The target was a bacterial DUF559 domain-containing protein.

Target sequence: MKKLKKYKCENCDRPINHQGKCLKCNSIVKHEREYFINHLLSKILNIEAIDHKKIQIEIKDILTKAGYYVEIEKKIKAKRSGKIDLFAERNNFSIGIEIDHSVMRWKSIDKLNTLKANLSIYILKSRNINIKRTKSRLNLIKTKTILIYLSNKHIRKINL

Starting minibinder sequence: NDVEELFEAARAGDEEKAYEKFFNIFLDVLADSGDEEVDLLTFEDVERIARSFFKEFLKAFNQ

A model of the two together, with the target as the first chain:
Amino acid sequence: MKKLKKYKCENCDRPINHQGKCLKCNSIVKHEREYFINHLLSKILNIEAIDHKKIQIEIKDILTKAGYYVEIEKKIKAKRSGKIDLFAERNNFSIGIEIDHSVMRWKSIDKLNTLKANLSIYILKSRNINIKRTKSRLNLIKTKTILIYLSNKHIRKINL
Amino acid sequence: NDVEELFEAARAGDEEKAYEKFFNIFLDVLADSGDEEVDLLTFEDVERIARSFFKEFLKAFNQ
């Protein structure tokens, strides 16, 4: 008599023998992530706005045109209550986005870690980045994340 | 690690990926330096310096 599978896919409830998503749902998430990286990331990198609100609006326009449902300033329950700058979702693939000036703030990191979106986007918009403090905080990010240095269009992949 | 990925990308001739990894390593070196003035540089300055070092890296790598 074979053992029953102990877990269910967190996305589709298919019986599986491990915690998390089944192979099909993981494949969908990986496909959506690669599509974003290959086709949408460059559009975000080309944003020239400096104003926080304008950057939010431009990202919303890019993602909405790509078929995402998008919320600006979405309320989340973190250790500290707060609002994530943007939340986007398409085909059960979620994106959380935070925009900071010159350093990754621990509060913004906490919001992304609490949201646990399938992909996090962290934008630093300043021409003057606090290099030491940014490096010291990279390991605090627990989600699959693309860190964007917007001023020179450089990215750093974290947990990817 | 980033160093291994840098050499793999350079060996494959993928200069964009190689530079991406090189720049990350360069930032980490700057962050770990004892030079407190590193945070006064604009990212345009950091990139100009990084590009100069990357050019020398490629010369040495291709010999």

All structures and outcomes were computed rather than measured, each effect coming from a comparison of predicted complexes.

The first candidate, D28W, was a far poorer predicted binder than the starting design, which served as the template. On binder helix 2, D28 had lain against target K135 and formed a salt bridge with target R156. With tryptophan there, no reliable binding arrangement emerged. A small acid probably suited these two basic residues better than a bulky, uncharged ring.

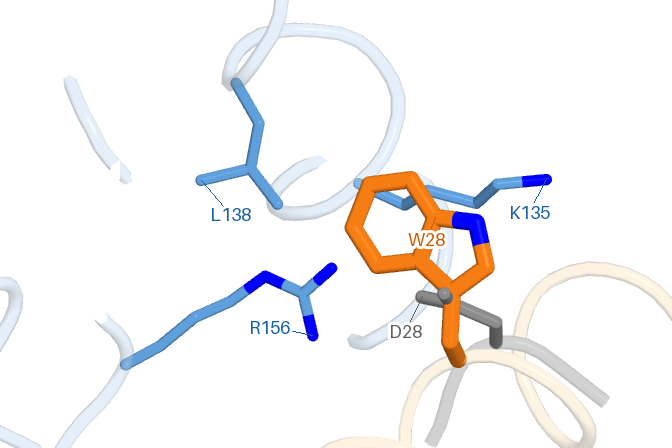
Close-up of D28W, with the old side chain in gray, the new one in orange and target K135, L138 and R156 in blue. These views use one predicted model apiece and draw its polar contacts as dashes; the text follows the consensus of the predictions, so the two can differ.

V38A, in binder helix 3, was also strongly disfavored by the calculation. Valine had rested against target K132, whereas the alanine version could not be placed on the target with confidence. The branched side chain may have supported that contact or the helix itself.

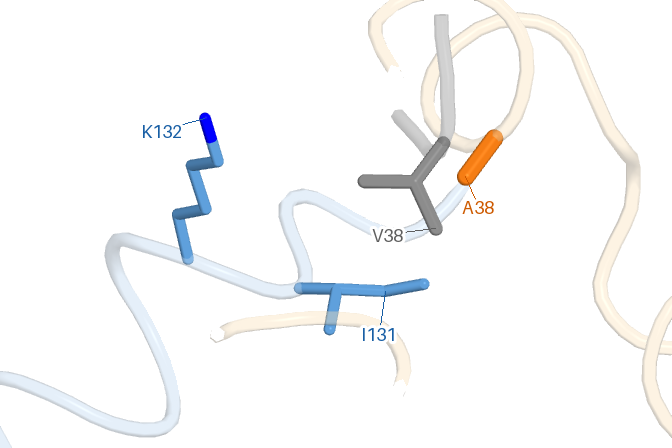
V38A beside target I131 and K132.

Combining L30E, D35W and L41S gave a much poorer predicted binder. The original residues had only grazed the target: L30 at I131, D35 at K132, and L41 at R127 and N128. Such light contacts did not explain why the complex became uncertain. Replacing two leucines with polar residues might have unsettled the binder's fold, but no swap was tested alone.

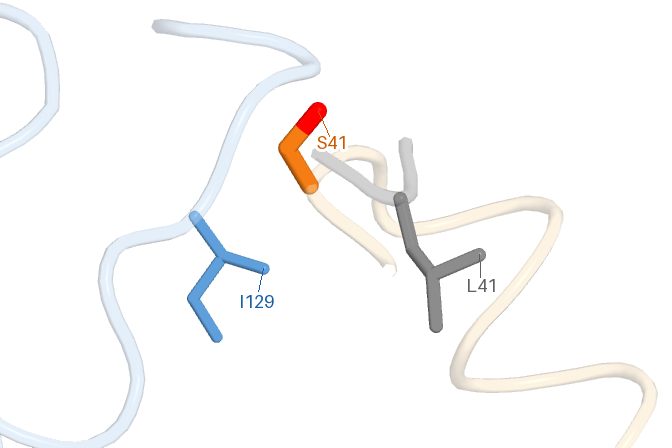
L41S with target I129.

The calculation heavily disfavored D28I, E36L and D39G together. Binder E36 had scarcely reached target K132, while D39 had contacted target N130 and hydrogen-bonded to the backbone of I131 and K132. The candidate shed three acids facing a basic surface, including the salt-bridging D28, and had no dependable pose. The cost could not be divided among them.

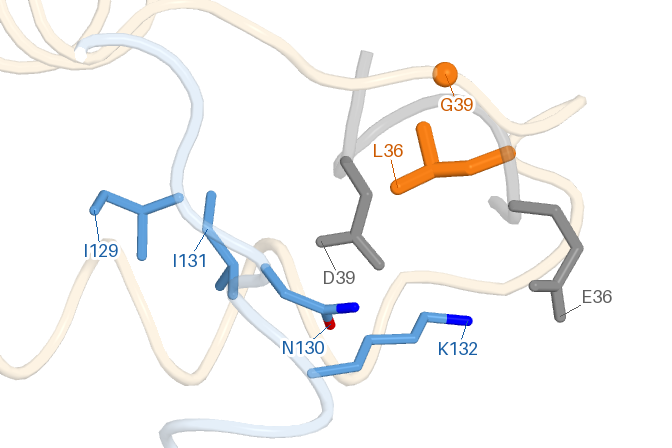
D39G and E36L, laid onto the earlier design's pose, with target I129, N130, I131 and K132.

S33E, on binder helix 2, made a poorer predicted binder. Neither serine nor glutamate touched the target consistently, so the effect was presumably indirect. Binder A31 and G34 gained backbone hydrogen bonds to target K132, and D39 gained a bond to the backbone of target R133. Meanwhile, binder D2 lost its salt bridge to target R156, and binder L27 and F43 drew away from target Y149 and I131, respectively.

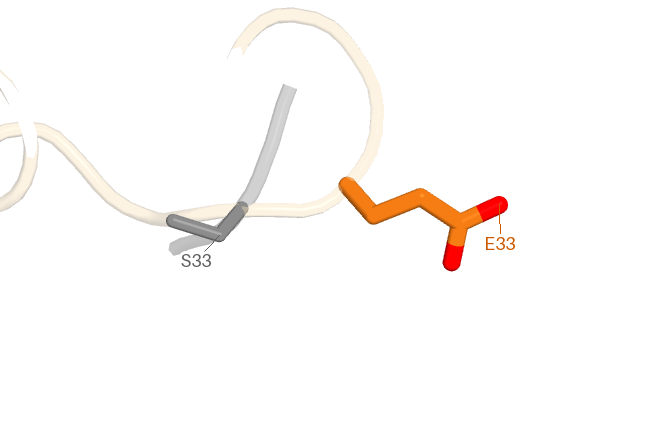
S33E, with no target residue near enough to be drawn.

The candidate bearing L27W, E36M and E47K was disfavored as well. Binder L27 had nestled against target I131 and Y149; tryptophan kept I131 but exchanged Y149 for I129 and T134. Positions 36 and 47 remained marginal. Binder F43 gained contact with target H154 but lost its backbone hydrogen bond to R127, while the bond from binder N24 to H154 and the contact of D39 with target N130 disappeared. The larger ring may have shifted the binder, though its effect was not isolated.

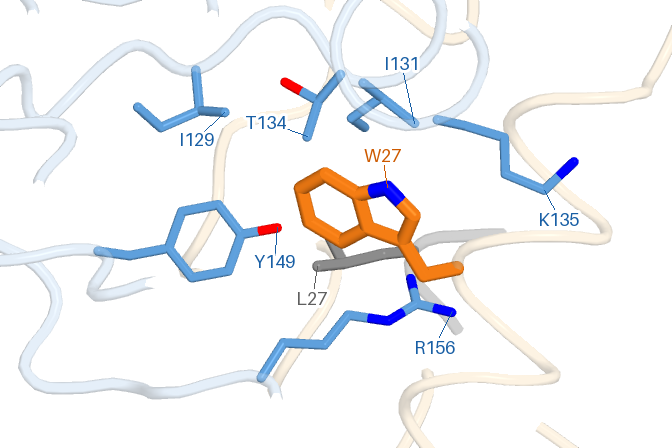
L27W among target I129, I131, T134, K135, Y149 and R156.

With N24L, D35T and E44L, the design became a far poorer predicted binder. Binder N24 had hydrogen-bonded to target H154 and leaned on R156, E44 on helix 4 had paired with target R127, and D35 had been peripheral. Leucine side chains could supply neither polar interaction, which may have been why no convincing complex formed.

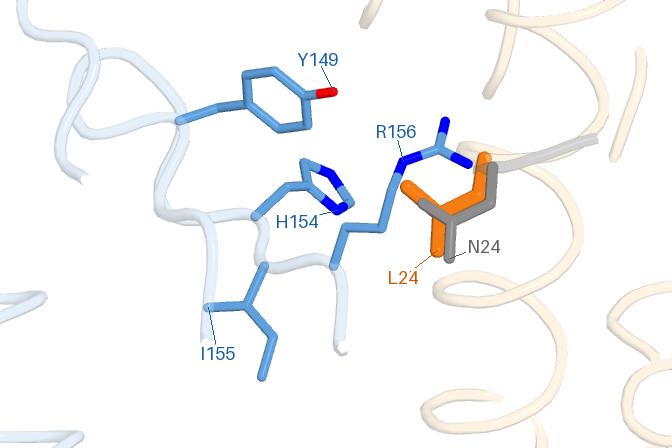
N24L with target Y149, H154, I155 and R156.

F43L, on binder helix 4, yielded a far better predicted binder. Phenylalanine had contacted target I129, I131, Y149 and N152 while sharing a backbone-to-backbone hydrogen bond with R127. Leucine retained all of this except I131, and neighboring binder T42 now settled against R127. The site appeared to accommodate an aliphatic side chain more comfortably than a rigid ring. This candidate became the template.

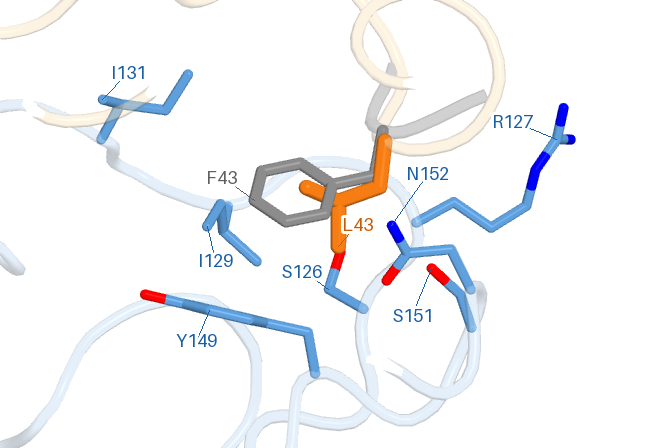
F43L surrounded by target S126, R127, I129, I131, Y149, S151 and N152.

D39S was neither favored nor disfavored by the calculation. In the new template, binder D39 only brushed the target stretch from N128 to K132, and serine made no lasting contact. Binder L30 also let go of target I131. The aspartate seemed dispensable in this background, and the swap was not kept.

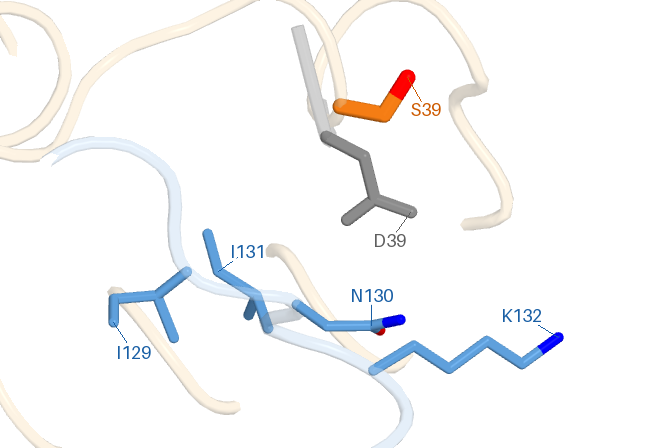
D39S near target I129, N130, I131 and K132.

A much poorer predicted binder resulted from E20K, N24E and A31D, all on helix 2. Binder E20 had lain against target H154 and I155, N24 had bonded to H154, and A31 had fitted against target I131 and K135. No trustworthy pose remained. Reversing a charge, replacing the amide or pressing an acid against isoleucine could each have contributed.

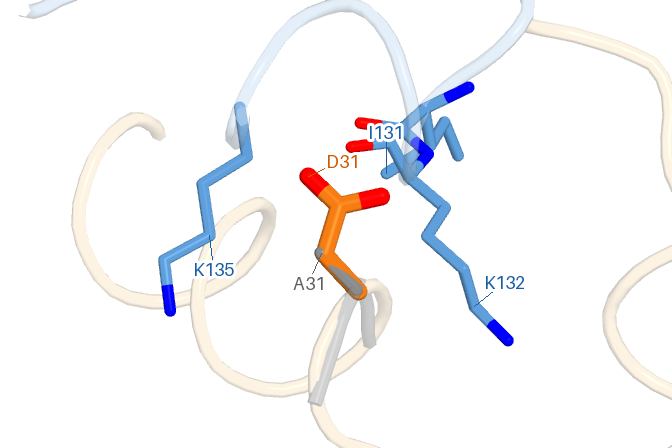
A31D, laid onto the earlier design's pose, with target I131, K132 and K135.

D39G, L40I and E44P together gave about as good a predicted binder as the template, which was retained. Binder G39 formed a backbone hydrogen bond with target I131, and I40 met target N128 and N130, where leucine had only skimmed N128. P44 gave up the salt bridge to target R127 but rested against it and S151.

Nearby, binder L41 moved its backbone bond from target N128 to I129 and gained contact with I131, which binder L27 and L30 released. Binder A31 added a backbone bond to target K132. These gains may have offset the losses; in this combination, at least, the E44 salt bridge was not essential.

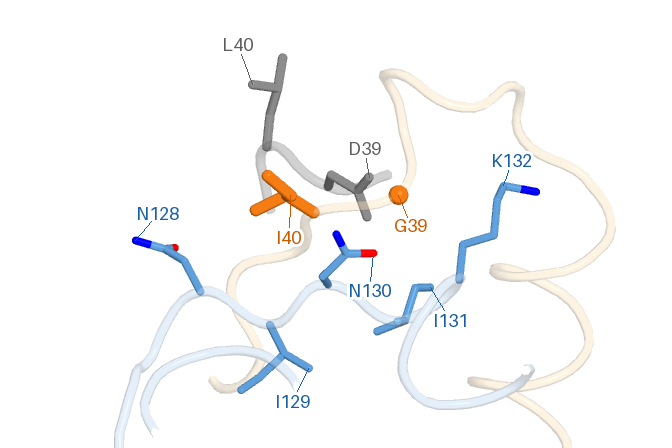
D39G and L40I along target N128, I129, N130, I131 and K132.

On its own, E47K was strongly disfavored. On binder helix 4, E47 had hydrogen-bonded to target N152, whereas lysine merely lay against it. Binder E20 lost target H154 and I155, and L41 lost its backbone bond to target N128, although D35 gained one to K132. Losing a hydrogen-bond acceptor and adding positive charge near a basic target were both plausible causes.

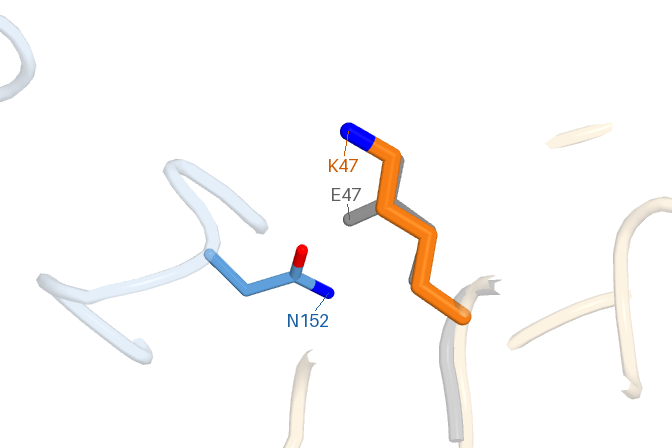
E47K beside target N152.

N24D, D28K and E47W made a far poorer predicted binder, with no well-defined placement. The swaps altered the binder's hydrogen-bond partners for target H154 and N152, and put a lysine where D28 had engaged target K135 and R156. Charge repulsion there would have been consistent with the first candidate, but the three effects were inseparable.

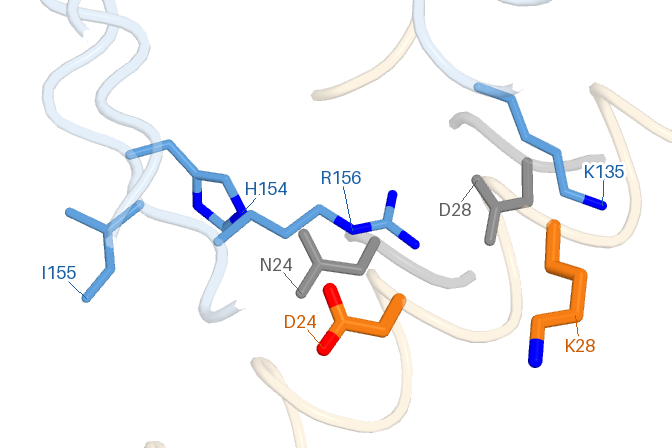
N24D and D28K facing target K135, H154, I155 and R156.

The calculation sharply disfavored N24H, D32Y and L43S. Besides replacing the asparagine bonded to target H154, these swaps removed binder D32's salt bridge to target K135 and left a small polar residue where L43 had met target I129, Y149 and N152. Any of these might have accounted for the uncertain complex.

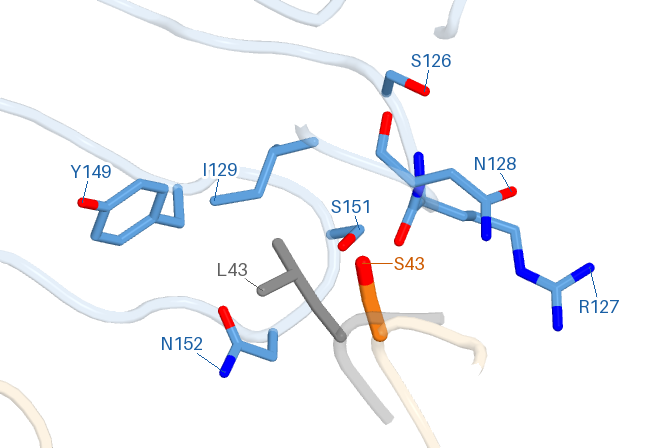
L43S, laid onto the earlier design's pose, with target R127, I129, Y149, S151 and N152.

L27K, D32A and E44R likewise produced a much poorer predicted binder. Lysine replaced the leucine lying against target I131 and Y149, and the acids paired with target K135 and R127 were both lost. The binder could no longer be positioned reliably, perhaps because it had become considerably more positive opposite a basic surface.

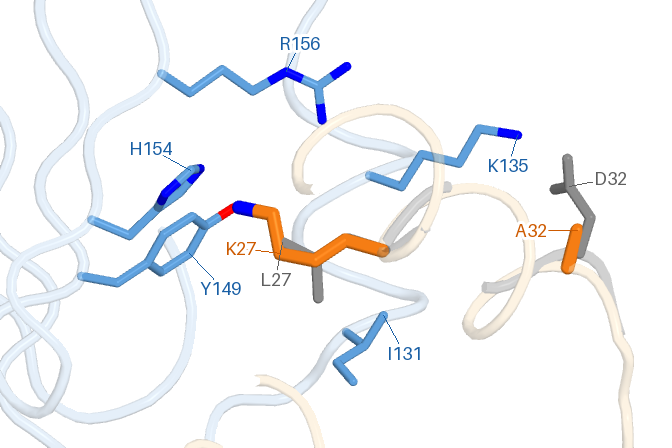
L27K and D32A, laid onto the earlier design's pose, with target I131, K135, Y149, H154 and R156.

K17L, L43M and V46I were jointly favored by the calculation. Like leucine, binder M43 contacted target I129, Y149 and N152 and kept the backbone bond to R127. Position 17 on helix 2 stayed clear of the target, and position 46 on helix 4 still only grazed target I131. Binder E44 gained contact with target S151, while L30 lost I131. These small differences did not clearly explain the gain, and no single swap could be credited. All three were kept.

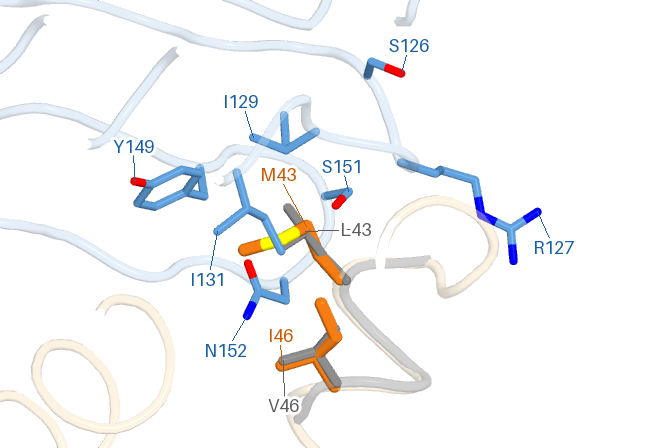
L43M and V46I with target R127, I129, I131, Y149, S151 and N152.

This candidate was the best overall. It differed from the start by K17L, F43M and V46I and was a far better predicted binder, with a confidently modelled interface.

Final sequence: NDVEELFEAARAGDEELAYEKFFNIFLDVLADSGDEEVDLLTMEDIERIARSFFKEFLKAFNQ

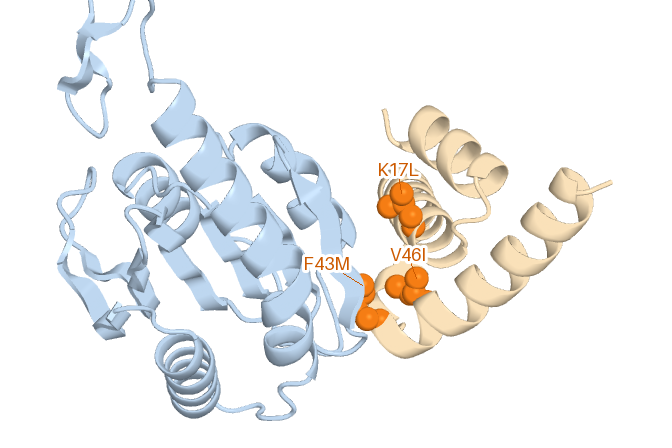
The final complex, with the target in pale blue, the binder in pale orange and the side chains that differ from the start as orange spheres.

The predictions favored a binder that met this target with acidic residues around a few nonpolar contacts. Position 43 suited leucine or methionine against target I129, Y149 and N152, with its backbone bonded to R127. On helix 2, the favored design kept L27 against target Y149, a small A31 against I131 and K135, and the amide of N24 bonded to H154, with E20 and F23 covering target I155 and H154. Binder D2 and D28 paired with target R156, D32 with K135 and E44 with R127, while E47 hydrogen-bonded to target N152. Position 39 tolerated small residues once L43 was present, and position 44 accepted proline in one combination.

Single swaps argued against tryptophan at 28, glutamate at 33, alanine at 38 and lysine at 47. Combined swaps suggested, less directly, avoiding replacement of N24, bulk or charge at 27 and 31, loss of the acid at 32, a small polar residue at 43, and added positive charge facing the target's lysines and arginines.